Q: What is the target, and where is the site?

Target sequence: MAGDTTGARQSVSGIANRSYLREAWQTILFVAAGHRDVQGVKDTIVSCPDQSLLRCHAYRDIPLDFLKDGNLAGAVEIAQTMGDCGGLPLLLIVVYLMDKGDLVRARETLPHIADDGIRTFILNMMDERQEKDRDRPDTSHP

Starting nanobody: DVQLQESGGGLVQAGGSLRLSCAASGSILSFWFLGWWRQAPGKEREFVARILGKDDTKLADSVKGRFTISIDSAENTLALQMNRLKPEDTAVYYCFAINGRLYWGQGTQVTVSS

This is the structural model for those sequences.
């Protein structure tokens, strides 16, 4: 037996290491979220060497969990740290605030959403009168 | 890119029902915020219903109790079941879906006659 540890290590590392790393990073993230540790969640996201390991869709609800516990500032900070995923959690935060009738905080949070079309869409949902005649035909994507 | 296609519109008598469907060119489950708006002749668009995530639904007050919104994973569609239709429900109905970007369908006409 040639003791070719290089081949065995590469084989194990290529398959097991990625699955193991994903489980480890997700576990760290969920433990921090469970303790409602805003900084711990942010540090985990930033420290992860490969954002695909966190599976953006698997943890996108974490900011909303903090919001439901009354921590809007923490929810927004985490959502912003999530990079490309953060745009969607930010939208979920704004819609949740609207559903609760907290239009003041919804309007304060809306500028964090970078996409102008989405911001206009949400403003139209909030403002039934559209007092400045800002209803545009191009709010839809043909 | 993603395209949304509505179907199921048509002419129906007051008190009747229609079921609208919105098909996406990709997986409907890839969207996080889906719903329906409508526009009656000479009026601004108005919100009808939306579903957020898996099952967080909300309907406009004017349609609560009459309309139901759902995702049909097997058909890969967003559905709007419209019961007890009234002439004031007459409009072009648009589906929308959000997944980092906002997408609209082309609209389907619903006409409710007395």
């Amino acid at each position: 037996m040639a003791g070719d540890t290089t081949g065995a290590r590469q084989s194990v590392s290529g398959i097991a290491n990625r699955s193991y790393l994903r489980e480890a990073w997700q576990t760290i993230l969920f433990v921090a979220a469970g303790h409602r540790d805003v900084q711990g969640v942010k540090d985990t996201i930033v420290s992860c060497p490969d954002q695909s390991l966190l599976r953006c869709h698997a943890y996108r609800d974490i900011p909303l969990d903090f919001l439901k516990d009354g921590n809007l500032a923490g929810a927004v900070e985490i959502a912003q740290t999530m990079g490309d995923c953060g745009g969607l959690p930010l939208l979920l935060i704004v819609v949740y605030l609207m559903d609760k009738g907290d239009l003041v905080r919804a309007r304060e949070t809306l500028p964090h959403i970078a996409d102008d079309g989405i911001r206009t869409f949400i403003l139209n949902m909030m403002d039934e009168r559209q007092e400045k005649d800002r209803d545009r035909p191009d709010t839809s994507h043909p | 890119d993603v395209q949304l296609q509505e179907s199921g519109g048509g002419l129906v008598q007051a008190g009747g029902s229609l079921r609208l469907s919105c098909a996406a060119s990709g997986s409907i489950l890839s969207f996080w915020f889906l719903g329906w708006w409508r526009q009656a002749p000479g009026k601004e668009r108005e919100f009808v219903a939306r579903i957020l995530g898996k099952d967080d639904t909300k309907l406009a007050d004017s349609v609560k109790g009459r309309f139901t919104i759902s995702i049909d994973s097997a058909e890969n569609t967003l559905a709007l079941q419209m019961n007890r239709l009234k002439p004031e429900d007459t409009a072009v109905y648009y589906c929308f879906a959000i997944n980092g970007r906002l997408y609209w369908g082309q609209g389907t006409q619903v006409t409710v006659s007395s």

A: It is an ankyrin repeat protein from an unclassified Nitrospira, possibly just one domain. The site is mostly helical, drawing on target stretches R60 to L64, G87 to D99 and D115 to R129. The structures and binding outcomes here all come from prediction rather than measurement. Numbering runs sequentially along each chain, not by an antibody scheme. Each round is compared with the best design so far, the reference.

Q: What do I98P and L102F, in the binder's CDR3, do?

A: The pair ranks lower than the start. Neither design can be placed reliably on the target, so contacts offer no explanation.

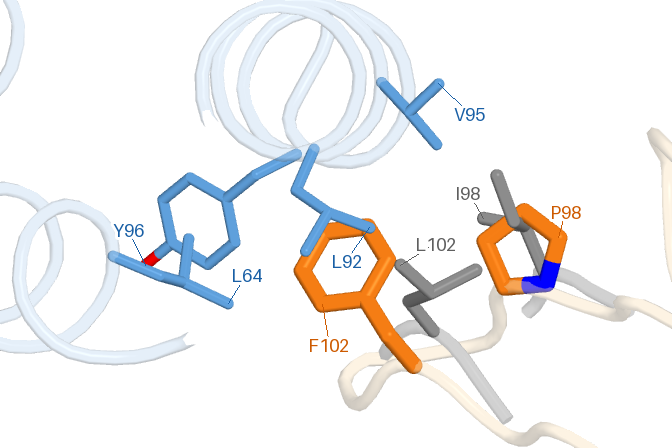
I98P and L102F near target L64, L92, V95 and Y96, with the old binder overlaid on the new pose, old side chains gray, new ones orange and target residues blue. Throughout, dashed lines are the polar contacts of just the one model drawn; a bond that most other predictions lack is treated as absent in the text.

Q: What about G53A in CDR2 with N99R in CDR3?

A: Predicted binding is stronger, and this becomes the reference. The binder now has a credible placement, where A53 brushes target L92 and R99 makes no lasting contact. Alanine may steady the loop, being less flexible than glycine, but either change could be responsible.

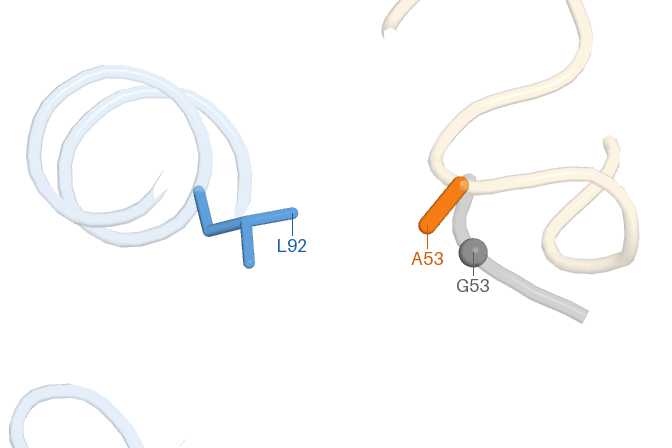
G53A beside target L92.

Q: And F33K in CDR1 with L102H?

A: These are predicted to be severely damaging. In the reference, binder F33 rests against target L91, F121 and M125, and binder L102 against G117 and F121. The variant has no dependable placement, plausibly because charged or polar groups suit this oily surface poorly.

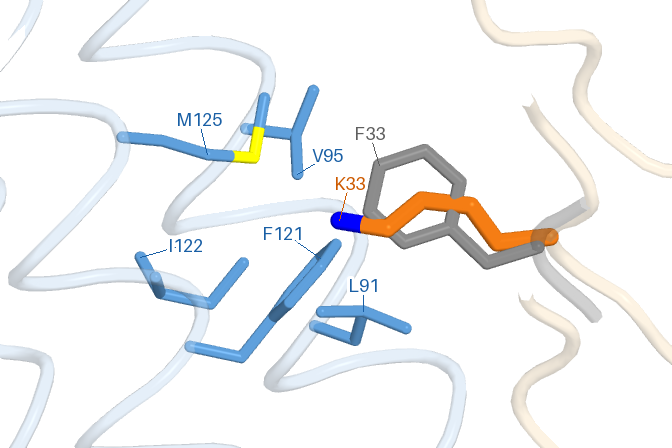
F33K overlaid on the earlier pose, near target L91, F121 and M125.

Q: How do L52F in CDR2 and F96I in CDR3 fare?

A: They rank far lower. Binder L52 normally lies against target L92 and V95, and binder F96 against F121, but the placement is now uncertain. Both replacements are hydrophobic, which suggests that shape matters too.

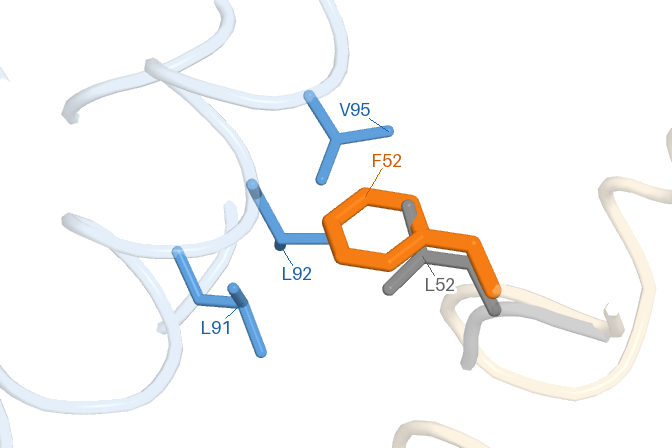
L52F overlaid on the earlier pose, near target L91, L92 and V95.

Q: What happens with F33L plus R101H in CDR3?

A: They are predicted to be tolerated, ranking about level, so the reference stays. The smaller L33 only grazes target L91 and F121 and loses M125. Where binder R101 skims target D115 and I118, H101 rests against D115 and hydrogen-bonds to it. A gain may be offsetting a loss.

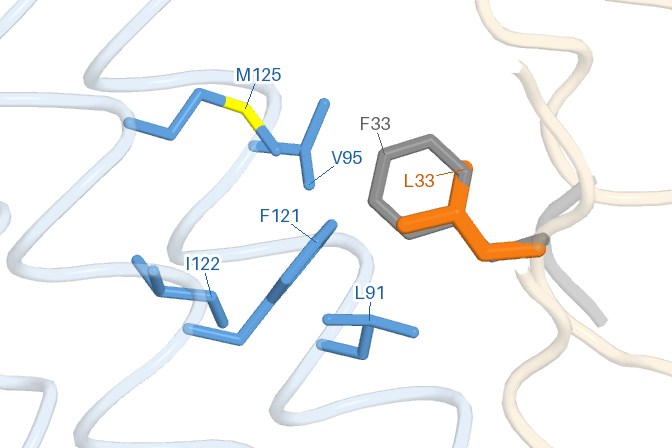
F33L among target L91, V95, F121 and M125.

Q: And F96S with G100D, both in CDR3?

A: Predicted binding is much weaker, with no clear docking arrangement. Serine has little greasy surface to offer target F121. Binder G100 sits at the edge of target D115 and I118, so aspartate there might be repelled by D115 or restrict the loop.

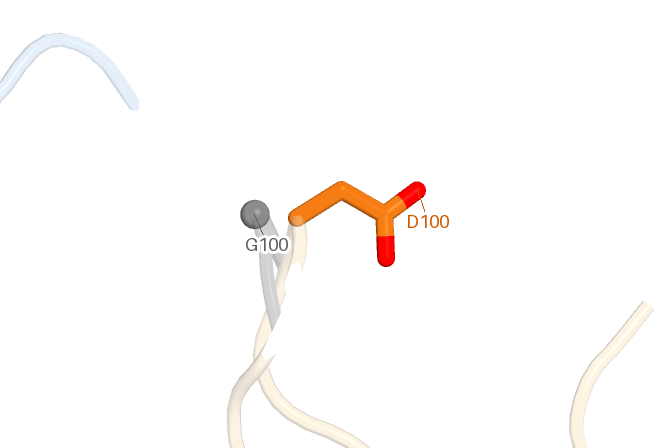
G100D overlaid on the earlier pose, with no target residue near enough to draw.

Q: What comes of L52I with I98T?

A: This is expected to be a much weaker binder, and its position is unresolved. Binder I98 nestles against target I118 and F121, which the smaller, polar threonine probably covers less well. Isoleucine at 52 branches closer to the backbone, perhaps altering the fit against target L92 and V95.

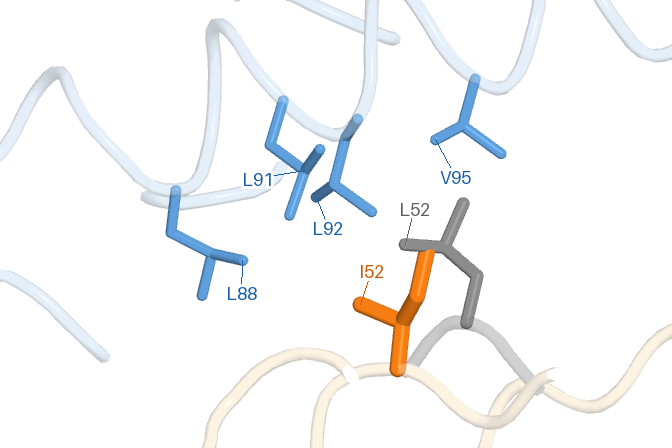
L52I near target L88, L91, L92 and V95.

Q: What about F33L with D55S in CDR2?

A: The design ranks lower. L33 again trades phenylalanine's packing for light contact with target L91 and F121, while neither residue at 55 holds a contact. That fits the idea that H101 compensates in the earlier pairing, though D55S could act indirectly.

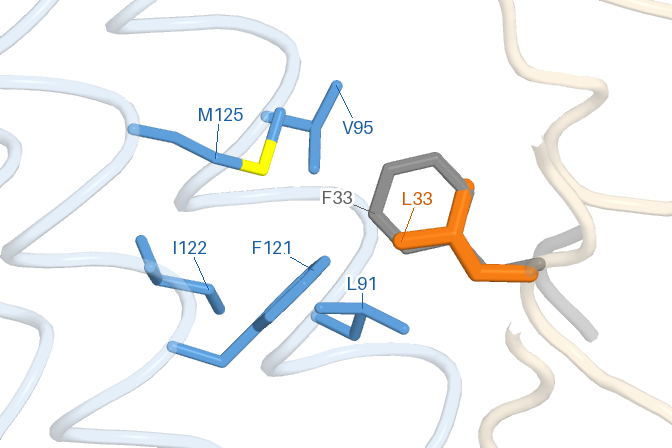
F33L near target L91, F121, I122 and M125.

Q: And W32H with F33I, both in CDR1?

A: The modelled interaction gets far weaker, leaving no trustworthy placement. Binder W32 lies over target G87 and L88. Glycine's lack of a side chain can leave room for a broad ring, which histidine may fill poorly, but the F33 ring is removed too.

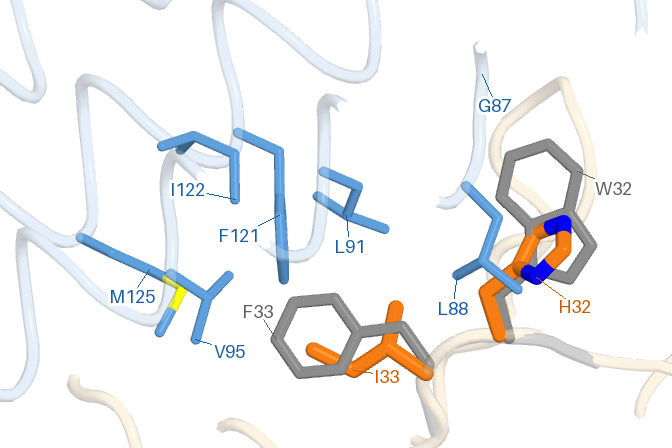
W32H and F33I overlaid on the earlier pose, near target G87, L88, L91 and F121.

Q: How does F33I do alongside L52Y?

A: The pair ranks far lower and cannot be docked with confidence. It alters the side chains meeting target L91, F121 and M125 and neighboring L92 and V95, so either change could spoil the hydrophobic fit.

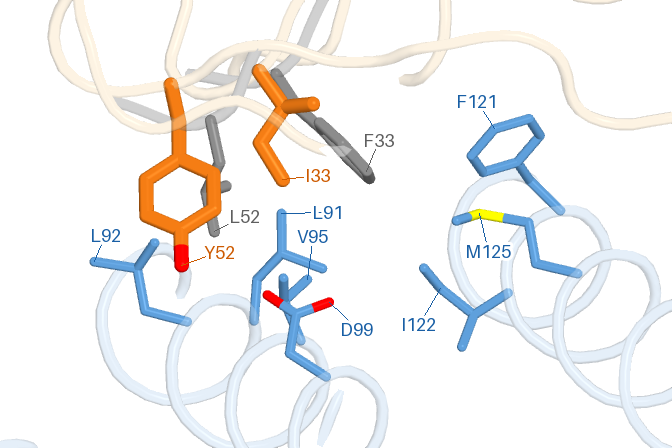
F33I and L52Y near target L91, L92, V95, D99 and F121.

Q: What about F33M with F96V?

A: They are predicted to be advantageous, and both enter the reference. M33 and V96 each press against target F121, although position 33 gives up L91 and M125. Two smaller side chains may fit around F121 more comfortably than two rings, but the contacts alone don't explain the gain.

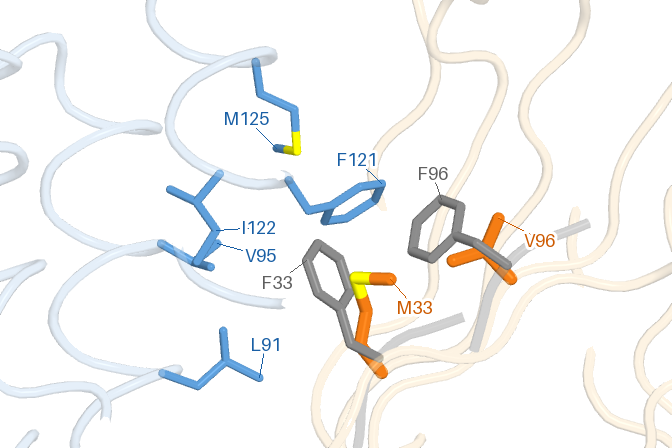
F33M and F96V near target L91, F121 and M125.

Q: And L52F with A53S?

A: Predicted binding is much weaker. F52 keeps leucine's contacts with target L91, L92 and V95 and adds L88, while S53 still grazes R60 but loses alanine's slight touch on L92. A like-charge approach between binder D56 and target D99 even disappears. These contacts don't account for so large a drop.

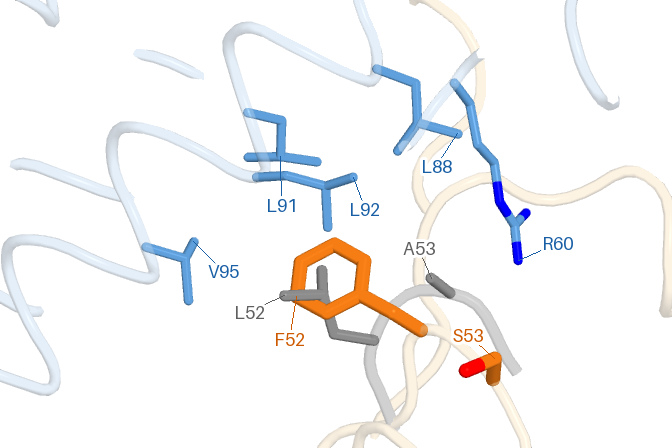
L52F and A53S near target R60, L88, L91, L92 and V95.

Q: What do L52Y and A53Y give?

A: The design ranks lower. Y52 keeps target L92 and V95 but loses L91. Y53 goes well beyond alanine's light contacts, hydrogen-bonding to target R60 and D61 and leaning on R60, L88 and L92. The cost of fitting two bulky rings may outweigh those additions.

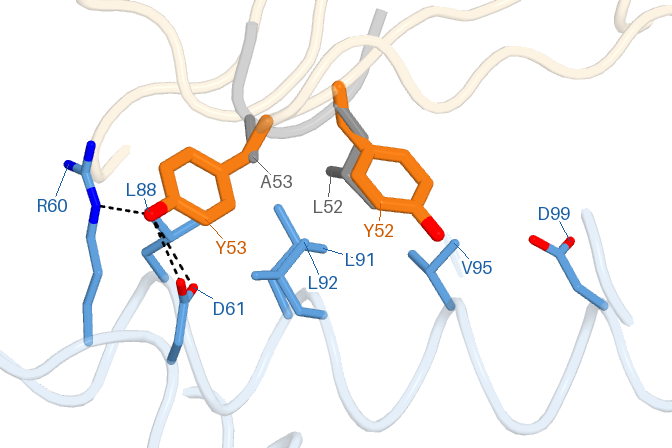
L52Y and A53Y near target R60, D61, L88, L92 and V95.

Q: How about M33L with K54N in CDR2?

A: The modelled interaction gets stronger, making this the reference. Binder K54 puts a positive charge near target R60, whereas neutral N54 lightly meets R60, D61, L64 and L92. L33 gives up packing against target F121 and just brushes L91. Elsewhere, binder A53 settles onto target L88, and binder L52 loses L91. Relief of repulsion is a plausible cause, though K54N is never tried alone.

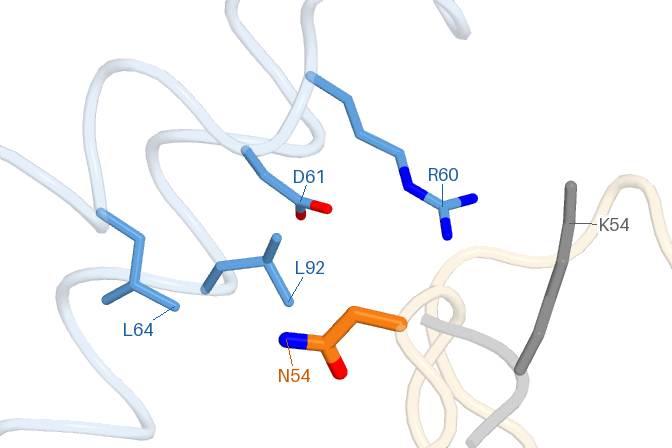
K54N near target R60, D61, L64 and L92, with the old binder overlaid on the new pose.

Q: And D56N in CDR2 with L102I?

A: Predicted binding is essentially unchanged, and the reference stays. N56 replaces a like-charge approach to target D99 with a faint contact, and I102 covers target G117 and F121 as leucine does. Removing an apparent repulsion brings no net benefit in this pairing.

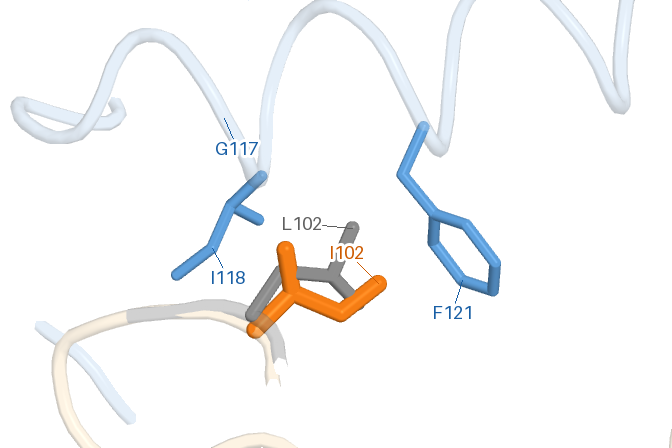
L102I beside target G117, I118 and F121.

Q: What about N54R with L102E?

A: They are predicted to be highly damaging, and the placement becomes unreliable. Arginine would restore positive charge near target R60, while glutamate would put a charge against G117 and F121. Either could be costly.

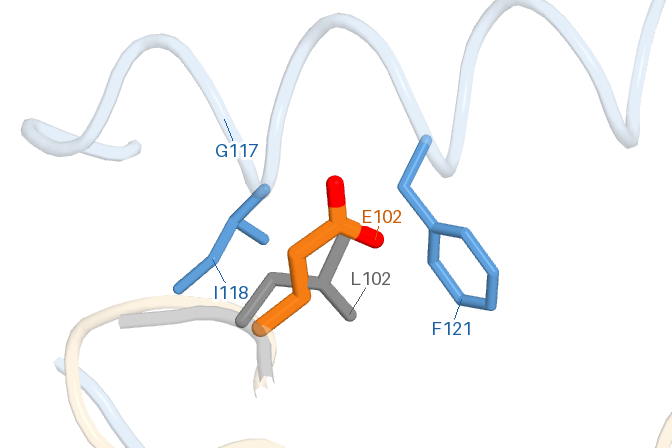
L102E overlaid on the earlier pose, near target G117, I118 and F121.

Q: Which design is best overall?

A: The one carrying F33L, G53A, K54N, F96V and N99R. It ranks far higher than the start and has a confidently predicted interface.

Its sequence: DVQLQESGGGLVQAGGSLRLSCAASGSILSFWLLGWWRQAPGKEREFVARILANDDTKLADSVKGRFTISIDSAENTLALQMNRLKPEDTAVYYCVAIRGRLYWGQGTQVTVSS

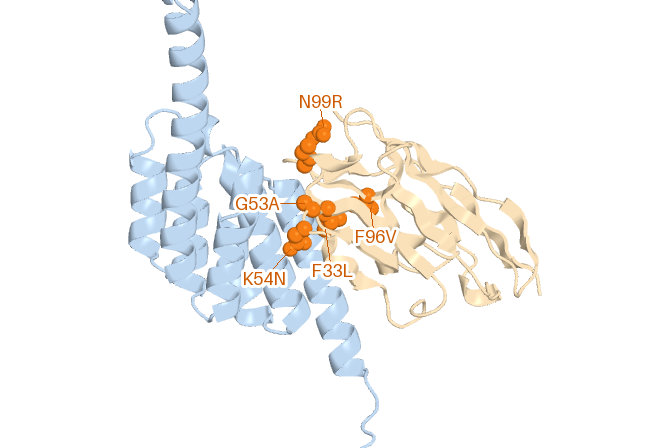
The whole final complex, with the target pale blue, the binder pale orange and side chains that differ from the start as orange spheres.

Q: What does this target want from a binder?

A: The predictions favor a well-fitted hydrophobic center. Binder V96, I98 and L102, with framework W37 and W104, surround target F121. Binder W32 covers target G87, L88 and L91, and binder L52 meets L92 and V95. At the edges, binder R50 and K58 form salt bridges with target D99, though neither is varied. A small A53 rests on target L88 and hydrogen-bonds through its backbone to R60, next to a neutral residue at binder position 54.

Leucine or methionine at 33 and valine at 96 appear in the highest-ranking designs, and leucine or isoleucine suits 102. The predictions disfavor polar or charged side chains facing the hydrophobic center, positive charge near target R60, and replacing binder L52 with isoleucine or an aromatic residue. Because every round pairs two changes, these preferences for single positions remain inferences.